# Side-chain changes in a minibinder against uroporphyrin-III C-methyltransferase

The target was a bacterial uroporphyrin-III C-methyltransferase.

Target sequence: MFKVQRIYDFKPTEQECAVFVDRLYPRGVTKEKFSRCRWLKEVCPSRELRRFYHENPQQNYPEFVLRYRSELTNAAQRQALAELKRLEKRHSHITLLTAVKDVRHSHIPVLLQALADSE

Starting minibinder: SEEEEEKFLKWLVEQEKKYGVKFALLEDKDGNLILMMKLPDGKTVTYIAKKEKDSEEDFVRQLKELKKQAEKVLEKVKEAQNQ

Here is the predicted structure of the unmutated complex.
Amino acid sequence: MFKVQRIYDFKPTEQECAVFVDRLYPRGVTKEKFSRCRWLKEVCPSRELRRFYHENPQQNYPEFVLRYRSELTNAAQRQALAELKRLEKRHSHITLLTAVKDVRHSHIPVLLQALADSE
Amino acid sequence: SEEEEEKFLKWLVEQEKKYGVKFALLEDKDGNLILMMKLPDGKTVTYIAKKEKDSEEDFVRQLKELKKQAEKVLEKVKEAQNQ
């Protein structure tokens, strides 16, 4: 099962498996703190799709969702999703970390749905 | 608290194994807790427990609210599996 937390609230422990799922390095996070999590850029929306979304987030979000869902079916993205599923099998839960403020209107719900749909 | 959240997460994992539901727990920027539930029939149910106070007691209340909603969903899943 997956838990989503903002990286700014992340308190690393030895038992927690945490994966950062944004494309860009999180502003204001030290290398020491960031070293306590994995970084999986391959599950992130493409730079072009992120640019499209940010031009008008409210208007573009429905199309962003559809296009991101499609990107997640590509070979590299399927491999990254499978890696998250392998980690899920080896831990009680996986913490997905993001710097996004509005998590409900981001790539995160789409990623979670893709993880729930895969084996 | 961290202890209460861990109890809830462990309980969710147990329900995933028992009923085949998939859970995800999110926290938004306002401290609302969001539970996403994918049912065995492919439907997704989402419930939001709003943050009311900046306190540990309110966080525990949010977890209890999510657990109650998950239990309602699981009961419907259990009934469907018995038919």

All structures and binding effects described here were computed predictions, not experimental measurements.

## 1. Tryptophan in place of Asp28

The first candidate carried tryptophan in place of Asp28, a residue on the binder's first strand that formed a salt bridge with target Arg104. Predicted binding was flat, and the starting design remained the baseline. Trp28 lay against target Val103 and Arg104, so packing by the broad ring may have offset the lost charge pair.

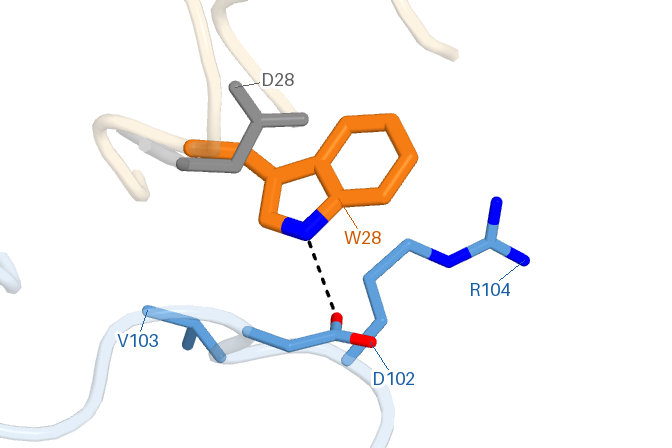
Tryptophan (orange) in place of binder Asp28 (gray), with target Asp102, Val103 and Arg104 in blue. Dashes in these pictures mark polar contacts in a single prediction; a bond that most other predictions lack is treated as absent in the text.

## 2. Asparagine in place of Leu26, glutamate in place of Ile48

On the binder's first strand, Leu26 contacted target Val4 and Leu112, while Ile48 on the third strand rested against target Arg104. The verdict on replacing them with asparagine and glutamate was a large predicted loss. No reliable binding arrangement emerged. A polar amide probably suited the nonpolar patch poorly, although the changes were not tested separately.

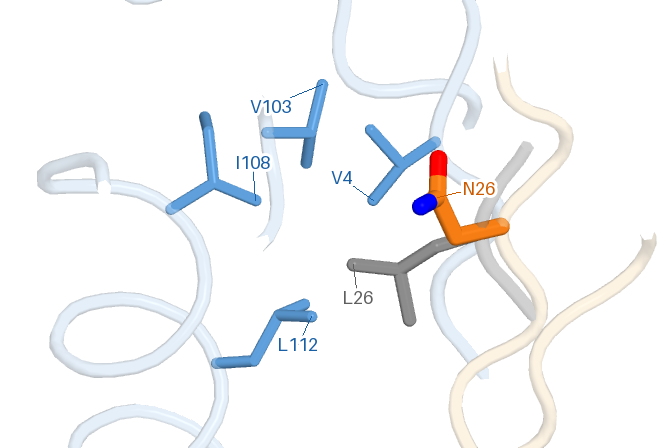
Asparagine in place of binder Leu26, with target Val4, Val103, Ile108 and Leu112.

## 3. Threonine in place of Ser55

This candidate had threonine in place of Ser55, a binder loop residue with no consistent target contact. Its predicted engagement with the target remained steady, and the change was not kept. Thr55 formed no lasting contact either, which probably explained why the extra methyl group mattered little.

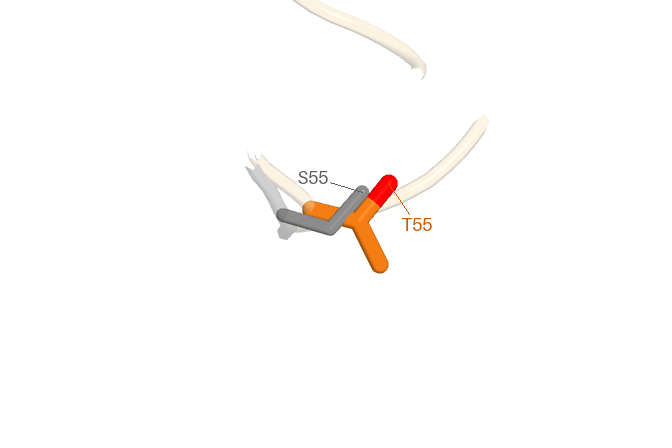
Threonine in place of binder Ser55, with no target residue near enough to draw.

## 4. Histidine in place of Leu9, leucine in place of Met36

Leu9, on the binder's first helix, lay against target Met1 and His93, and Met36, on its second strand, touched target Leu112. With histidine and leucine at these positions, the candidate was predicted to be a far worse binder. It could not be placed on the target with confidence. Either the polar imidazole or the shorter, branched leucine could have disturbed nonpolar packing.

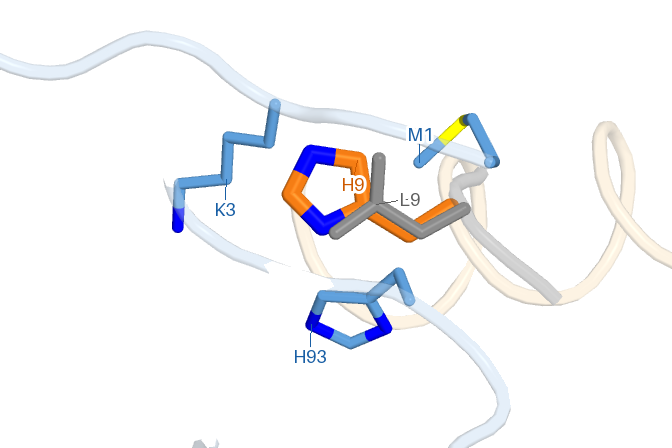
Histidine in place of binder Leu9, with target Met1, Lys3 and His93.

## 5. Lysine in place of Ala24

Lysine was put in place of Ala24, whose methyl group on the binder's first strand met target Leu112. The call was that predicted binding was sharply down. The modelled complex was too uncertain to assign contacts. A long, charged side chain probably fitted badly against leucine, and may have disrupted the neighboring backbone hydrogen bonds from binder Leu25 to target Phe2 and Val4.

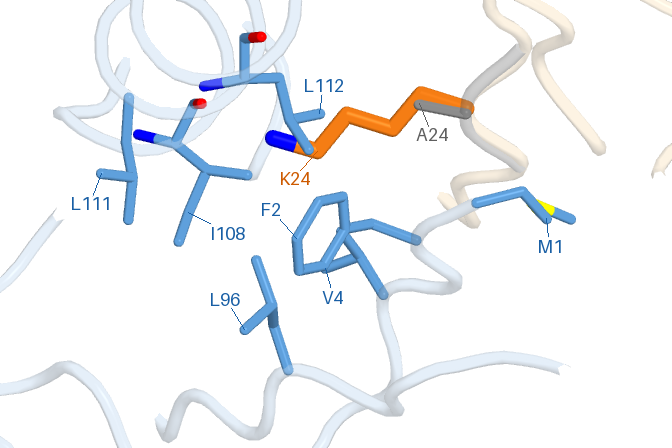
Lysine in place of binder Ala24, overlaid on the earlier design's pose, with target residues including Phe2, Val4 and Leu112.

## 6. Lysine in place of Glu2

Near the start of the binder's first helix, lysine went in place of Glu2, which only grazed target Thr13. The verdict was a predicted gain, and this candidate became the baseline. Lys2 lay against target Glu14 and formed a salt bridge with it, while binder Lys22 gained a salt bridge with target Glu119. Reversing the charge probably helped by giving an acidic target residue a complementary partner.

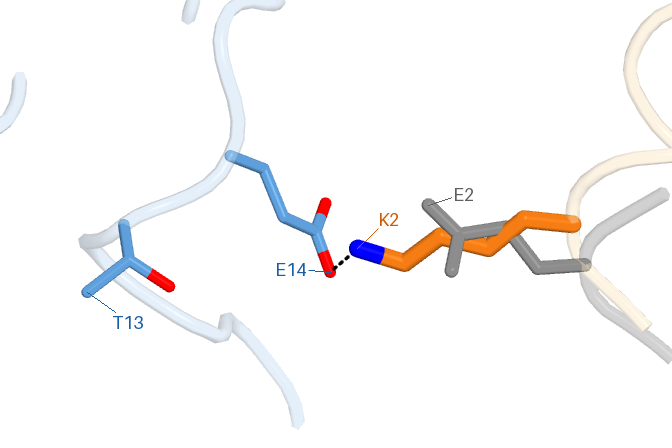
Lysine in place of binder Glu2, with target Thr13 and Glu14.

## 7. Phenylalanine in place of Leu26, arginine in place of Lys38

In the new baseline, binder Leu26 touched target Val4, Val103 and Leu112. Binder Lys38, on the second strand, contacted target Ala116 and formed a salt bridge with target Asp117. With phenylalanine and arginine in their places, predicted engagement intensified, and both changes joined Lys2 in the baseline.

Both new side chains kept the same partners. Elsewhere, binder Asp28 gained packing and a salt bridge with target Arg104, binder Lys29 reached target Asp102, and binder Lys22 lost its bridge to target Glu119. The aromatic ring may have filled the nonpolar patch more fully, or arginine may have paired better with aspartate, but neither contribution was isolated.

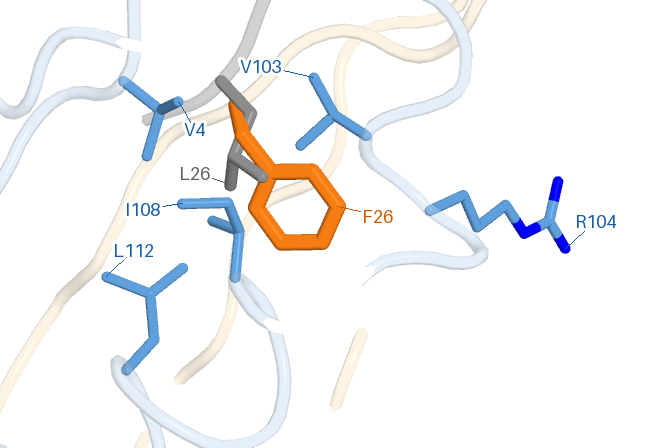
Phenylalanine in place of binder Leu26, with target Val4, Val103, Arg104, Ile108 and Leu112.

## 8. Tryptophan in place of Glu6

The binder's first helix received tryptophan in place of Glu6, which made only marginal contact with target His93. The prediction marked this as probably a neutral change, and it was not adopted. Trp6 settled against His93, and binder Leu9 gained contact with target Lys3. The added packing may have been too peripheral to matter.

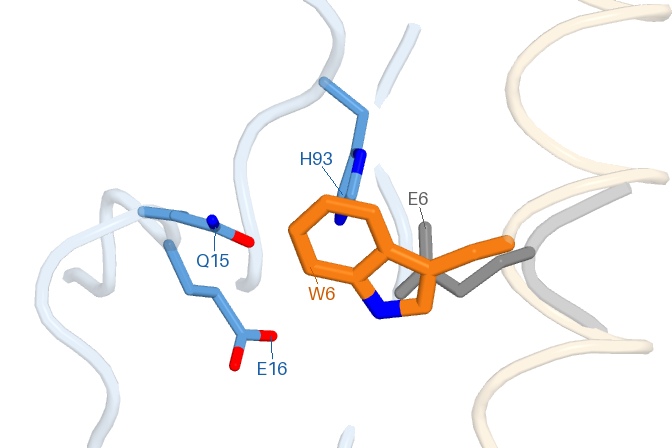
Tryptophan in place of binder Glu6, with target Gln15, Glu16 and His93.

## 9. Lysine in place of Glu27, histidine in place of Arg38

Binder Glu27, on the first strand, only brushed target Val103, whereas binder Arg38 contacted target Ala116 and paired with target Asp117. For the candidate with lysine and histidine at these positions, predicted binding was far down.

Lys27 remained marginal. His38 kept the Ala116 contact and hydrogen-bonded to target Gln113, but the salt bridge disappeared. Binder Lys22 also lost its packing against Ala116, as did binder Met36 and Thr44 against Gln113. The shorter, mostly uncharged histidine was a plausible cause, though the charge reversal at position 27 could have contributed.

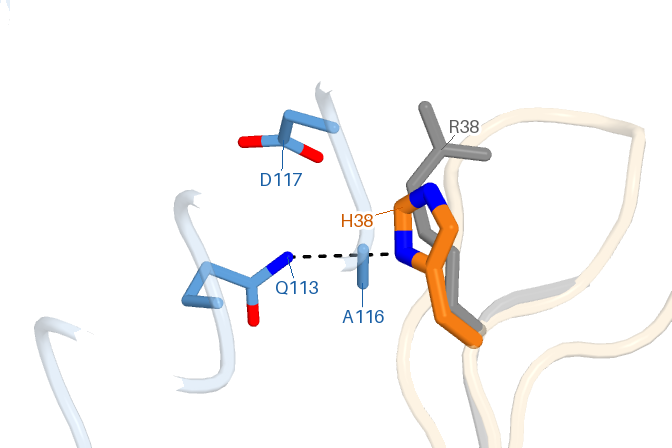
Histidine in place of binder Arg38, with target Gln113, Ala116 and Asp117.

## 10. Glutamate in place of Lys29, threonine in place of Ile48

Lys29, in a binder loop, rested against target Asp102, and binder Ile48 now scarcely reached target Arg104. The computed verdict on glutamate and threonine here was neutral, leaving the baseline unchanged. Glu29 contacted target Lys101 but sat near the like charge of Asp102, effects that may have cancelled. Thr48 remained marginal, and binder Met36 lost contact with target Gln113.

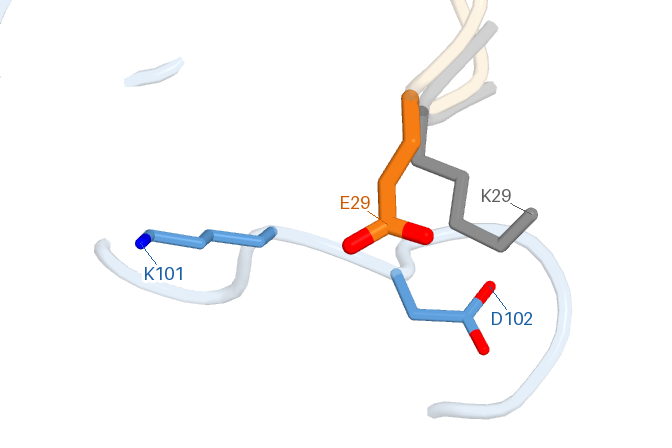
Glutamate in place of binder Lys29, with target Lys101 and Asp102.

## 11. Phenylalanine in place of Leu12, isoleucine in place of Glu16

Both changes lay on the binder's first helix. Leu12 only grazed target Met1, while Glu16 packed against Met1 and hydrogen-bonded to its backbone, close to the like charge of target Glu88. The variant's predicted engagement faded severely, and no dependable complex was obtained. Isoleucine's side chain could not supply that hydrogen bond, a possible cause, although crowding by phenylalanine was not excluded.

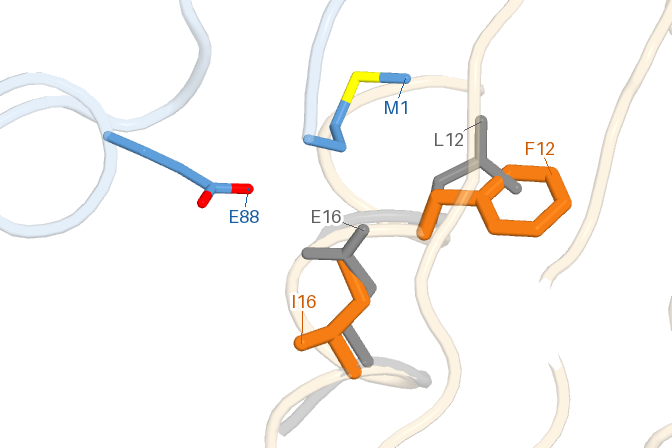
Isoleucine in place of binder Glu16 and phenylalanine in place of binder Leu12, overlaid on the earlier design's pose, with target Met1 and Glu88.

## 12. Lysine in place of Ile34

On the binder's second strand, lysine went in place of Ile34, which lay against target Arg104. The prediction marked this candidate as a much worse binder. Lys34 brought a positive charge close to Arg104, and binder Asp28 lost both its packing and its salt bridge with that arginine. Binder Met36 also left target Gln113. Repulsion probably displaced the arginine from a site that had offered nonpolar support and an opposite charge.

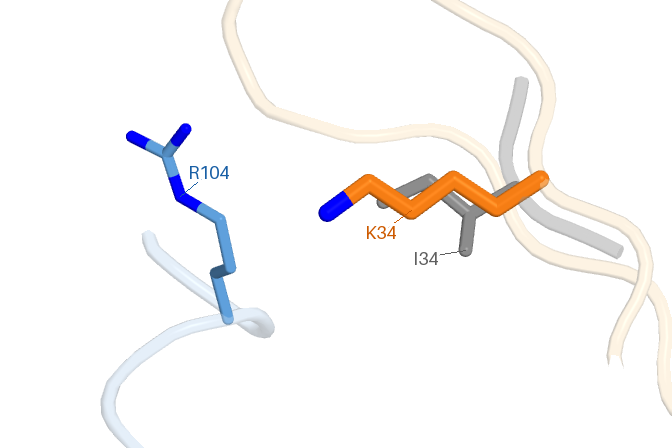
Lysine in place of binder Ile34, with target Arg104.

## 13. Phenylalanine in place of Glu5

This candidate carried phenylalanine in place of Glu5, which formed a salt bridge from the binder's first helix to target Lys3. The call was that predicted binding was down. Phe5 packed against Lys3, as did binder Leu9, but these nonpolar contacts apparently did not make up for the charge pair.

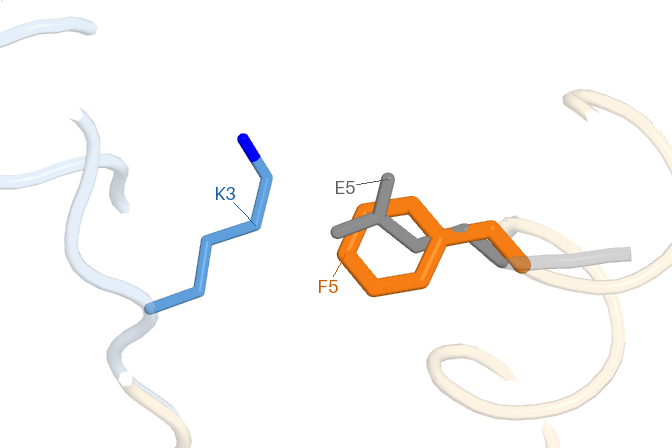
Phenylalanine in place of binder Glu5, with target Lys3.

## 14. Aspartate in place of Lys29, isoleucine in place of Thr44

Binder Lys29 touched target Asp102, and binder Thr44, on the third strand, both packed against and hydrogen-bonded to target Gln113. The verdict on aspartate and isoleucine in their places was a large predicted loss. Asp29 shifted to target Lys101, and Ile44 hardly reached Gln113. Because an acidic residue at position 29 had been tolerated in candidate 10, loss of the threonine hydroxyl was the likelier cause, though it was not tested alone.

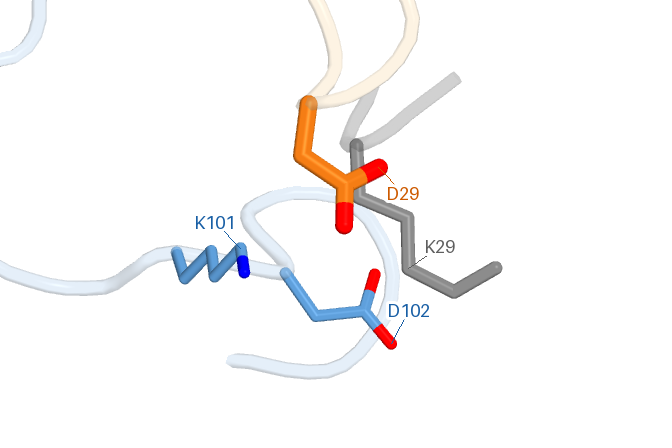
Aspartate in place of binder Lys29, with target Lys101 and Asp102.

## 15. Arginine in place of Lys22

The binder's first strand received arginine in place of Lys22, which touched target Ala116 and lay near the like charge of target Lys85. Predicted engagement held steady, and the baseline kept lysine. Arg22 retained the Ala116 contact and added a salt bridge with target Glu88. It remained close to Lys85, and the mixed charges there may have limited the value of the new pair.

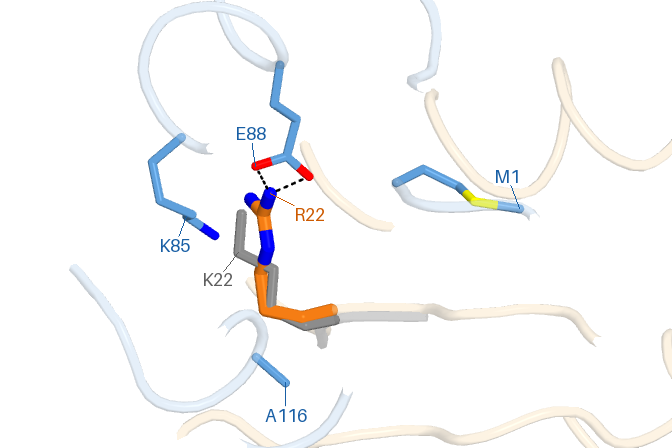
Arginine in place of binder Lys22, with target Met1, Lys85, Glu88 and Ala116.

## 16. Arginine in place of Glu5, glutamate in place of Asp28

Binder Glu5 formed a salt bridge with target Lys3, and binder Asp28 both packed and paired with target Arg104. With arginine and glutamate substituted, the candidate was predicted to be a far poorer binder. Its position on the target was unresolved. Repulsion between Arg5 and Lys3 would fit the earlier sensitivity of position 5 and tolerance of position 28, but the longer glutamate may also have played a part.

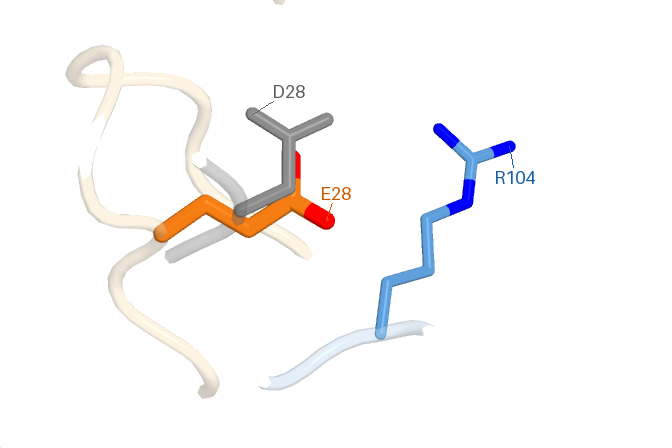
Glutamate in place of binder Asp28, overlaid on the earlier design's pose, with target Arg104.

## 17. Methionine in place of Ala24

Methionine was put in place of binder Ala24, which contacted target Leu112. Predicted binding was down. Met24 reached target Ala116 as well as Leu112, while binder Met36 lost contact with target Gln113. Together with candidate 5, this suggested limited room at position 24, with nonpolar bulk less costly than charged bulk.

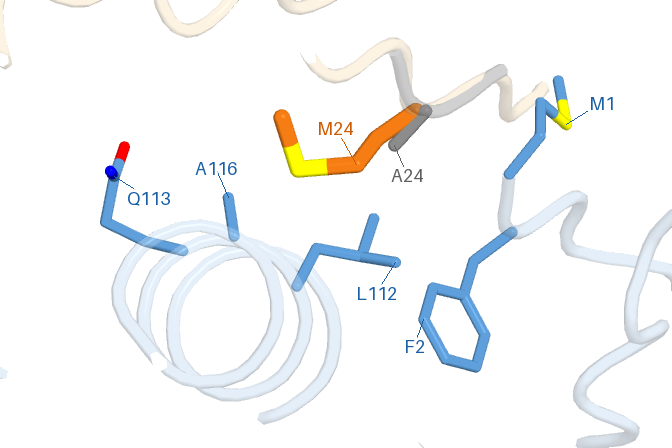
Methionine in place of binder Ala24, with target Met1, Phe2, Leu112, Gln113 and Ala116.

## 18. Glutamine in place of Phe26

This candidate had glutamine in place of binder Phe26, whose ring met target Val4, Val103 and Leu112. The verdict was a predicted loss. Gln26 kept Val4 and Leu112 but not Val103, and binder Thr44 no longer packed against target Gln113. As with asparagine in candidate 2, a polar amide was probably a poor match for these hydrocarbon side chains.

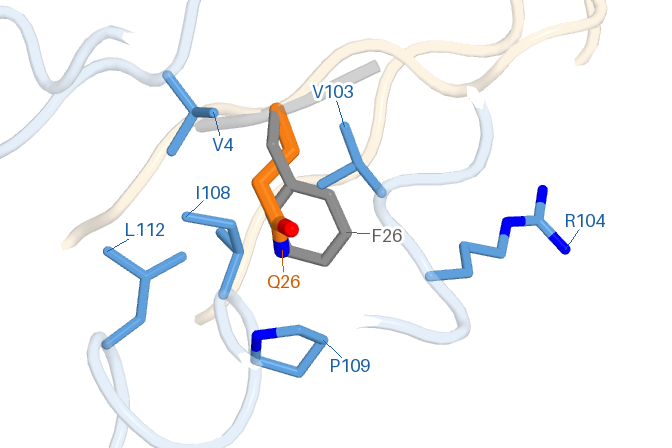
Glutamine in place of binder Phe26, with target residues including Val4, Val103 and Leu112.

## 19. Histidine in place of Glu16, alanine in place of Lys29

Binder Glu16 lay against target Met1 and hydrogen-bonded to its backbone, while binder Lys29 touched target Asp102. With histidine and alanine in their places, predicted engagement faded sharply.

His16 made no persistent target contact, and Ala29 only skimmed target Lys101 and Asp102. New hydrogen bonds, from binder Lys22 to the backbone of target Ala116 and Ser118 and from binder Arg38 to target Gln113, did not compensate. As in candidate 11, losing Glu16 was a plausible cause, but neither candidate isolated it.

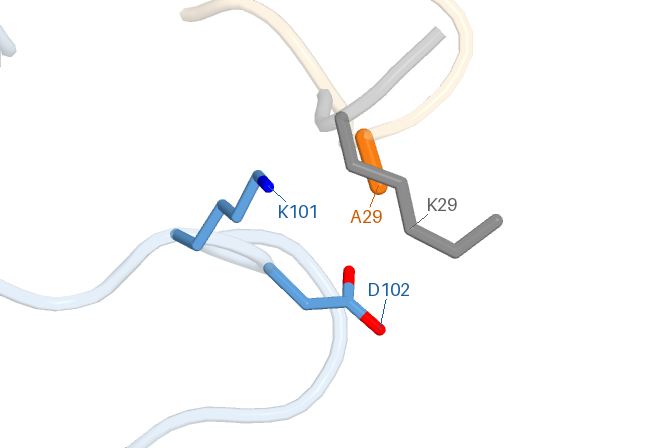
Alanine in place of binder Lys29, with target Lys101 and Asp102.

## Final design and target preferences

The best design was candidate 7, with lysine in place of Glu2, phenylalanine in place of Leu26 and arginine in place of Lys38. It was predicted to bind far better than the starting design, and its interface was modelled with confidence.

Final sequence: SKEEEEKFLKWLVEQEKKYGVKFALFEDKDGNLILMMRLPDGKTVTYIAKKEKDSEEDFVRQLKELKKQAEKVLEKVKEAQNQ

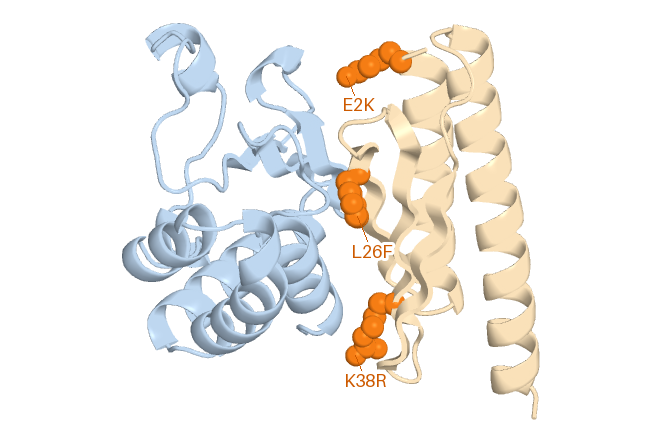
The final complex, with the target in pale blue, the binder in pale orange and the side chains that differ from the start as orange spheres.

The predictions favored a binder strand paired through the backbone of Leu25 with target Phe2 and Val4. Beside it, they favored a small residue at position 24 and a large nonpolar one at 26, which met target Leu112 together with binder Met36. Binder Leu9 and Val13 covered target Met1.

Around this core, the predictions favored complementary charges: binder Lys2 for target Glu14, binder Glu5 for target Lys3, and binder Arg38 for target Asp117. The Lys2 pairing appeared on its introduction but was not among the final model's steady contacts. Target Arg104 was well served by nonpolar Ile34 on the binder, with aspartate or tryptophan at 28. Hydrogen bonds from binder Glu16 to target Met1 and from binder Thr44 to target Gln113 also seemed worth preserving, although that evidence came from paired changes.

The predictions argued against bulk at binder position 24, polar amides at 26, positive charge at 34 and removal of the acid at 5. Extra contacts at positions 6 and 22 brought no clear predicted benefit.